Q: A phenylalanine sits beside a proline in a loop of FliW, a flagellar assembly protein from Bacillaceae. What does a minibinder need to fit against this site?

The target sequence is MLIQTSMFGEMTIEENDIILFPEGIPGFLEEKQFVIIPISEESPFLVLQSITSKEVTFVMINPFLFYPNYDITLPESAVSLLRLKKPEEALVYSIVVVKQPLNQSTVNLQAPIIIHPSEKLGKQVVLNDPRYQVKTPLILPQRKVSNG

The starting binder, 93 residues long, is MEKFSDVLFAFALLGGPKELSGKNKKLYKKLKKLTRKIIKEMKKRGFSKEEIEKFKVNLLYFLIENEDEITFEEFLKSEKLKEFVEKALKEKQ

The two are predicted to dock like this:
């Protein structure tokens, strides 16, 4: 099927690529159908793109590759909604607030995107863990944030 | 005048090389081509999908750490880049 995207223009996707977000995403409750698009073969960034609204798009990363100690426990409501039987079934992504220069970008570790890849279900889950913040630096501590 | 940070932004996020011109567009293309060759070689050597994704993250960190220290032309010829690539291809077989 043919969709419009913000970053890649017009794209063809397969119906089994569609991920349903039954509750939408906070701030975008009407947007329920998304596709995940790797930005390129060379980039660690991905895009979560609404299939119905070109302008609704989110840049994401795999947080476990950027933050090796990242460790989350999903609330039972998310487990149930996503039809997860085991924690290892879940894919986890974190939304990036992209800045230019890129080293000023931040990652939302408090509210990851959780995907059941086989059931094609997704949810943005707000964690109740004080270790994780909405604005975590993309680049870790040996580089200071721009005001440090 | 375009900055190295603009090339890095285009490389990582591929919003397109919007407004890249001249040497910066060439640098973008060379970096992209080099990275594809490394990934292809990693696949041939039996690196897992996870190991290749981790390489992309490590490459991003490397590029960001060095963006303020050298010019684009110096970066392409740098021993730091060569050493980074050699280390990545030797890591874990």
């Amino acid at each position: 099927m043919l969709i419009q995207t913000s970053m890649f223009g017009e794209m063809t996707i397969e119906e089994n690529d569609i991920i349903l977000f039954p509750e939408g995403i906070p701030g975008f409750l009407e947007e329920k159908q998304f596709v995940i698009i790797p930005i390129s073969e060379e980039s660690p960034f991905l895009v979560l793109q609404s299939i119905t609204s070109k302008e609704v798009t989110f840049v994401m990363i795999n947080p476990f590759l950027f933050y090796p100690n990242y460790d989350i426990t999903l609330p039972e409501s998310a487990v149930s909604l996503l039809r997860l039987k085991k924690p290892e079934e879940a894919l986890v992504y974190s939304i990036v607030v992209v800045k230019q220069p890129l080293n000023q970008s931040t990652v939302n570790l408090q509210a990851p995107i959780i995907i059941h890849p086989s059931e094609k279900l997704g949810k943005q889950v707000v964690l109740n863990d004080p270790r994780y913040q909405v604005k975590t630096p993309l680049i870790l501590p040996q580089r200071k944030v721009s005001n440090g | 005048m375009e900055k190295f940070s603009d090339v890095l932004f285009a490389f990582a996020l591929l919003g397109g090389p919007k407004e890249l011109s001249g040497k910066n567009k060439k640098l973008y293309k060379k970096l992209k081509k080099l990275t594809r060759k490394i990934i292809k070689e990693m696949k041939k050597r039996g690196f897992s999908k996870e190991e290749i994704e981790k390489f992309k993250v490590n490459l991003l960190y490397f590029l960001i750490e060095n963006e303020d220290e050298i010019t684009f032309e110096e970066f392409l010829k740098s021993e730091k880049l060569k050493e980074f690539v050699e280390k990545a291809l030797k890591e874990k077989q």

A: That phenylalanine is the target's F45. Binder helices 1 and 3 meet it and the surrounding hydrophobic residues, while helix 2 faces the target's acidic E41 and E42. All structures and binding effects here come from prediction, not from laboratory measurement.

Q: Does the binder gain or lose affinity with L to F at position 13, Y to F at position 61 and E to D at position 65?

A: Neither; predicted affinity is about the same. On helix 1, F13 keeps leucine's contacts with the target's F45, V98 and L102 and adds V59. On helix 3, F61 gives up a hydrogen bond to the backbone of target F66 but rests against that residue, and the shorter D65 lets go of target R143. The start remains the running best.

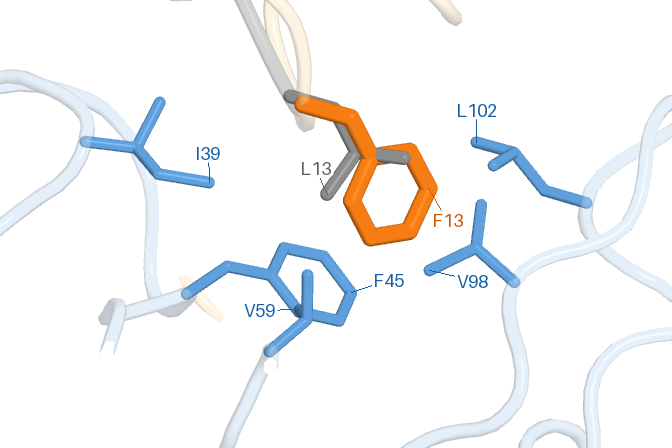
L to F at position 13 near target F45, V98 and L102, with the old side chain gray, the new one orange and the target blue. Here and below, any dashes link polar atoms that lie close in one sampled model; the text goes by what most predictions agree on, which may be fewer bonds.

Q: Characterise the outcome of S to V at position 5, E to F at position 53 and I to D at position 64.

A: Predicted binding is severely impaired, and the mutant cannot be placed reliably. S5 and E53 only graze the target, whereas I64 lies against target I139. A charge replacing that hydrophobic contact is a plausible cause, though it is not tested alone.

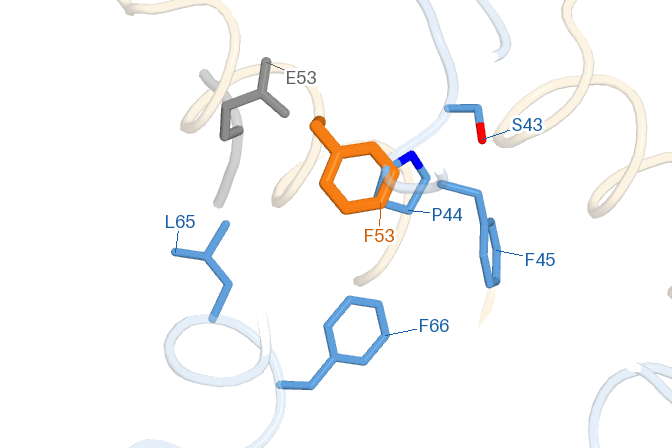
E to F at position 53, overlaid on the earlier pose, near target P44, L65 and F66.

Q: Following L to M at position 14 and E to G at position 65, how does the binder compare with the running best?

A: It is predicted to bind comparably. Methionine, like leucine, just brushes target I39. Glycine loses the contact with target R143, as aspartate does, so that interaction seems dispensable. Neither mutation is kept.

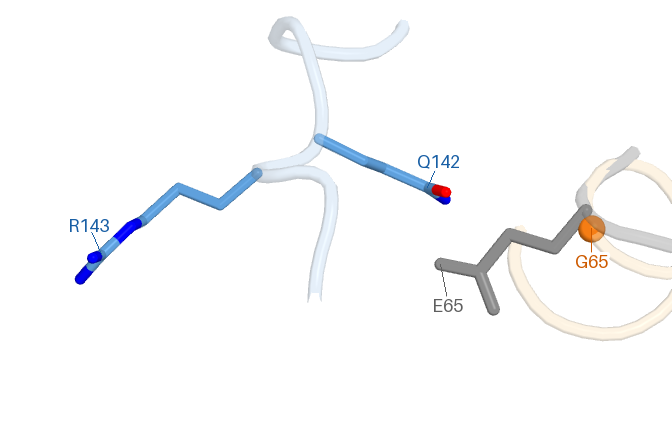
E to G at position 65, with target Q142 and R143.

Q: Is the interaction likely to be reinforced by K to L at position 54 and L to K at position 60?

A: No, it is predicted to be badly undermined, with no trustworthy pose. In the running best, K54 touches target L65, and L60 nestles against the target's P44, F45 and F66. Burying a lysine among those nonpolar rings would probably be costly.

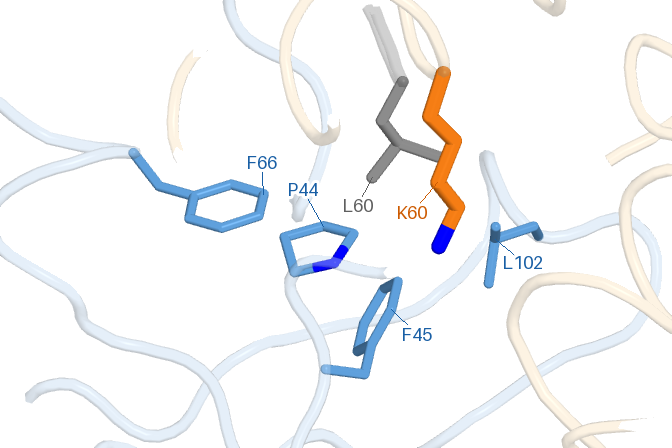
L to K at position 60, overlaid on the earlier pose, with target P44, F45 and F66.

Q: Does K to L at position 54 gain or lose affinity when paired with E to R at position 67?

A: Neither; predicted affinity hardly moves, and the running best stays. L54 maintains the contact with target L65, and R67 only skims target N103. Since leucine is tolerated here, the previous collapse points to the lysine at position 60.

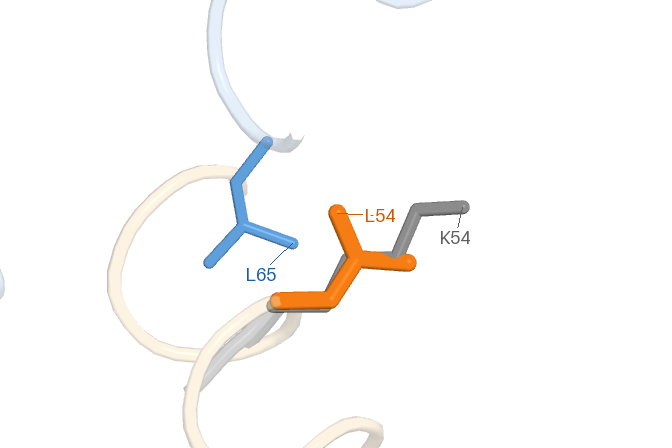
K to L at position 54, beside target L65.

Q: What is the outcome of A to F at position 12 with E to A at position 91?

A: Predicted binding improves, and this mutant becomes the running best. A12 touches target F45 and makes a backbone hydrogen bond to S43. F12 keeps both and spreads across the target's S43, P44 and L102, while binder L13, V57 and I64 each pick up a hydrophobic contact. Position 91, on helix 5, has no lasting contact, so the ring filling spare room is the likelier explanation.

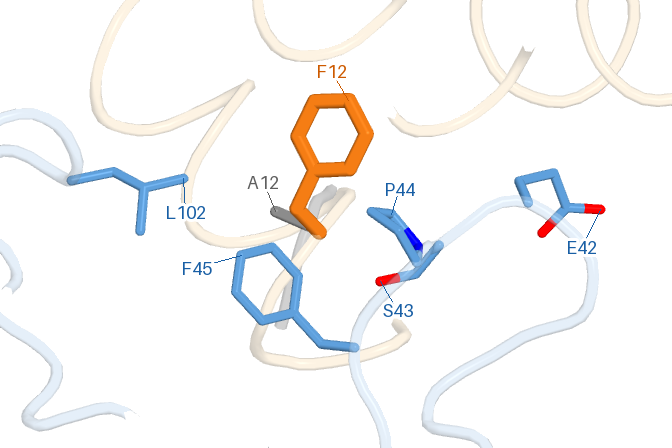
A to F at position 12, among target S43, P44, F45 and L102.

Q: How does the binder compare after F to Y at positions 9 and 11 and R to T at position 36?

A: It is predicted to bind worse than the running best. Y9 still meets the target's V98 and Q100 and adds L102, and Y11 stays against E42. On helix 2, T36 trades a salt bridge with E42 for a hydrogen bond, although binder K32 forms a bridge instead. The added hydroxyls or the shorter side chain could be responsible; the contacts don't settle it.

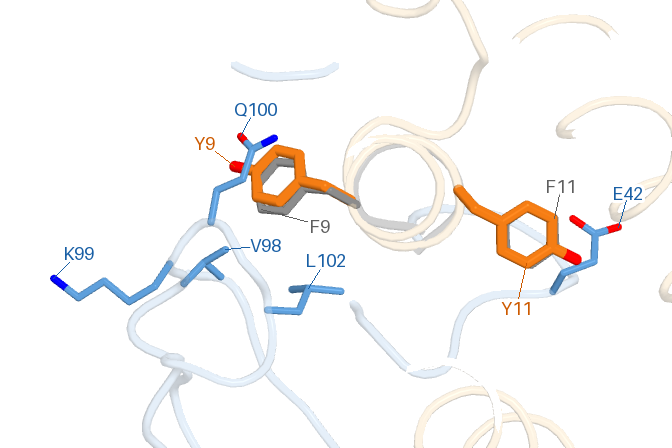
F to Y at positions 9 and 11, with target E42, V98, Q100 and L102.

Q: Are F to N at position 12, E to M at position 53 and V to L at position 57 likely to reinforce the interaction?

A: No, the prediction is much weaker binding. N12 keeps the backbone hydrogen bond but no longer covers the target's S43 and P44. L57 also loses P44, and M53 settling against P44 and L65 does not make up the loss. A small polar group probably substitutes poorly for the ring, though the mutation at 57 may share the blame.

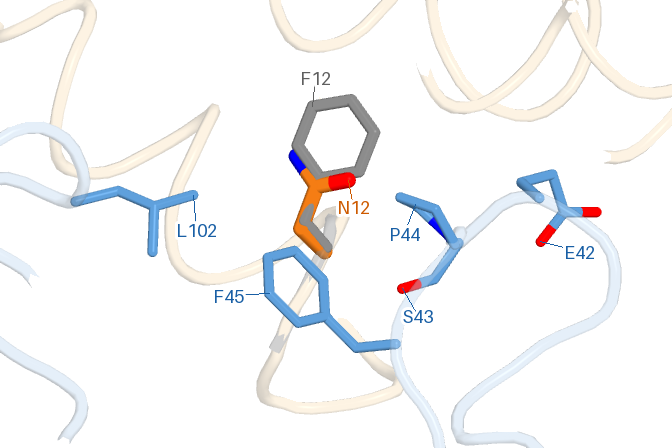
F to N at position 12, near target S43, P44 and F45.

Q: Is affinity gained or lost with F to M at position 9, F to L at position 11 and L to F at position 13?

A: The mutant is predicted to lose affinity. M9 swaps target V98 for L102, L11 stays on E42, and F13 swaps V59 for I39. Binder F12 meanwhile slips off target L102, hinting that adjacent rings at 12 and 13 crowd each other.

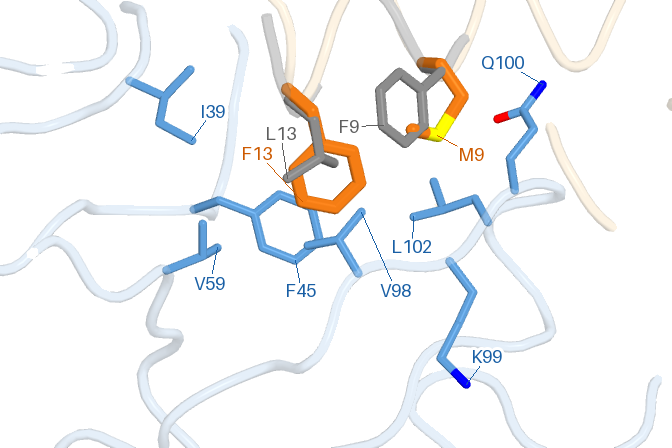
L to F at position 13 and F to M at position 9, with target I39, F45, V98 and L102.

Q: Characterise the outcome of F to V at position 12 and I to Y at position 64.

A: Modelled binding is heavily impaired. V12 retains the backbone hydrogen bond but otherwise reaches only target F45, much like the original alanine. Y64 keeps target I139 and gains a hydrogen bond to N103, but leaves L102. Both mutations uncover L102, and that lost hydrophobic cover may outweigh the new polar contact.

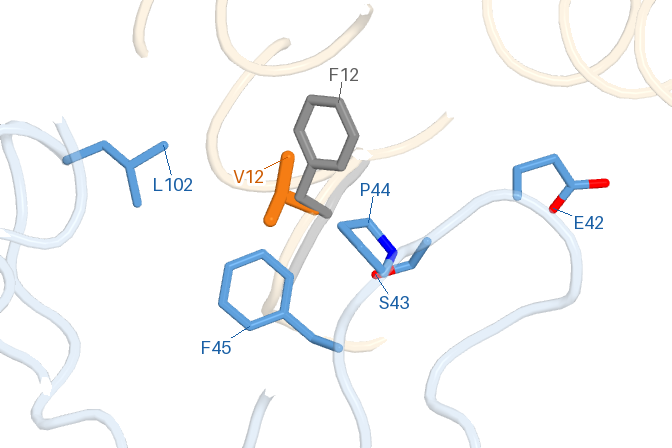
F to V at position 12, with target P44, F45 and L102.

Q: Following F to H at position 12, K to R at position 43 and K to D at position 56, how does the mutant compare?

A: It is predicted to bind worse than the running best. H12 preserves most of phenylalanine's contacts but misses target P44. Binder R43 gains a salt bridge to target E41, while D56 loses lysine's hydrogen bond to the E41 backbone and brings negative charge to an acidic loop. Both that charge and the more polar ring could hurt.

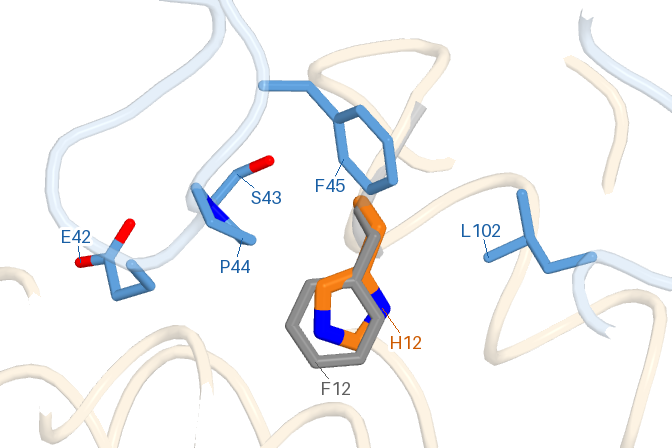
F to H at position 12, beside target S43, P44, F45 and L102.

Q: Would R to Y at position 36 and Y to W at position 61 reinforce the interaction?

A: No, it is likely left as is, so neither is kept. Y36 gives up the salt bridge to target E42, and binder K32 again takes it over. W61 stays against target F66 without the hydrogen bond or the I139 contact. Both positions appear to have some latitude.

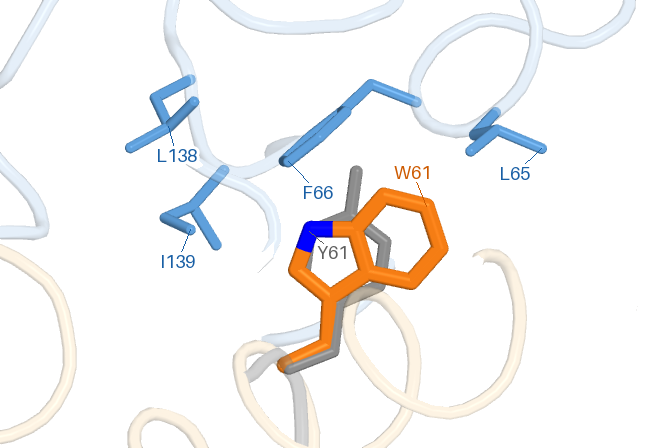
Y to W at position 61, with target F66 and I139.

Q: Does the binder gain or lose with F to E at position 9, L to M at position 13 and V to Y at position 57?

A: It loses a great deal of predicted affinity. E9 abandons target V98, M13 loses L102, and Y57 keeps only F66, dropping P44 and L65. Binder F12 and Y61 also come away from L102 and F66, respectively. A charge by the hydrophobic patch and an oversized residue at 57 are both plausible causes.

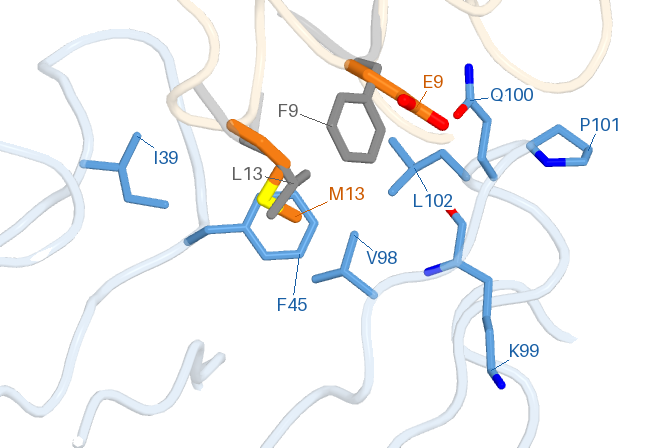
L to M at position 13 and F to E at position 9, with target F45, V98, Q100 and L102.

Q: What is the outcome of D to L at position 6, L to I at position 13 and F to L at position 62?

A: Predicted binding improves, and all three pass into the running best. L6 loses aspartate's hydrogen bond to target Q100. I13 holds the target's F45, V98 and L102 but not V59, and position 62 has no stable contact before or after. The contacts don't explain the gain, and no single mutation can be credited.

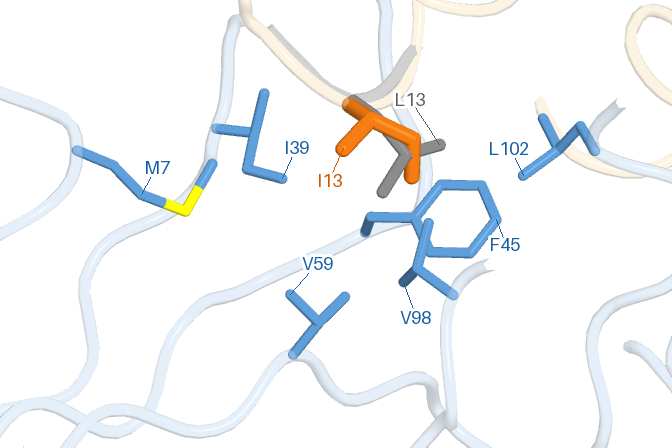
L to I at position 13, among target F45, V59, V98 and L102.

Q: How does the binder fare after I to F at position 13 and V to I at position 85?

A: It is predicted to bind worse than the running best. Position 85 sits away from the interface. F13 adds target I39, but binder F12 again loses L102. This supports the crowding idea, since F13 is tolerated in the mutant with alanine at 12.

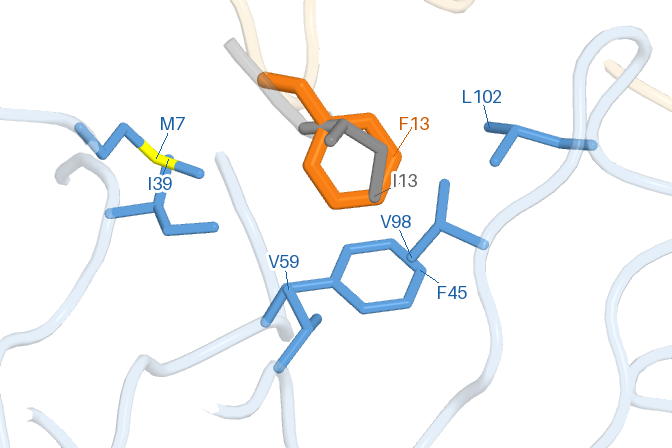
I to F at position 13, with target I39, F45, V98 and L102.

Q: Is the interaction likely to be reinforced by L to P at position 14, K to R at position 32 and Y to F at position 61?

A: No, it is likely undermined. P14 makes firmer contact with target I39, and R32 stays against E42. F61 loses the hydrogen bond to target F66 while reaching R143. Earlier mutants shed that bond at no evident cost, so proline distorting helix 1 is a reasonable suspect.

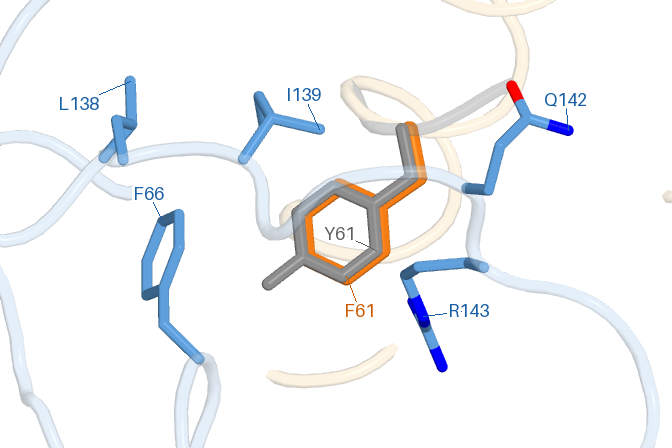
Y to F at position 61, with target F66, I139 and R143.

Q: Which design is best overall?

A: The one carrying L6, F12, I13, L62 and A91. It is predicted to bind far better than the start, with a confidently modelled interface.

Its sequence is MEKFSLVLFAFFILGGPKELSGKNKKLYKKLKKLTRKIIKEMKKRGFSKEEIEKFKVNLLYLLIENEDEITFEEFLKSEKLKEFVEKALKAKQ

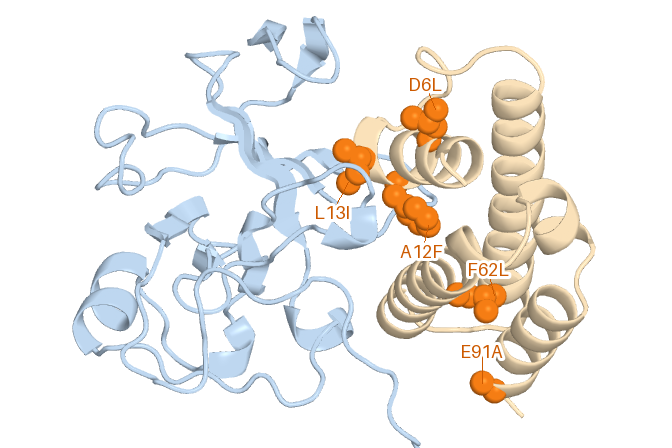
The final complex, with the target pale blue, the binder pale orange and side chains that differ from the start as orange spheres.

Q: What does this target want from a binder?

A: The predictions favor hydrophobic cover around the target's P44, F45, F66, V98 and L102. On binder helix 1, that means phenylalanine at 12, an aliphatic neighbor such as isoleucine at 13, and phenylalanine at 9. On helix 3, they favor compact nonpolar side chains at 57, 60 and 64, an aromatic at 61, and K56 facing the acidic loop. Positions 54, 65 and 67 look more forgiving.

They disfavor smaller or more polar residues at 12, a second ring at 13 beside F12, and charge at 60. More tentatively, since these mutations come bundled with others, avoid acids at 9, 56 and 64, extra bulk at 57 and 64, and proline at 14.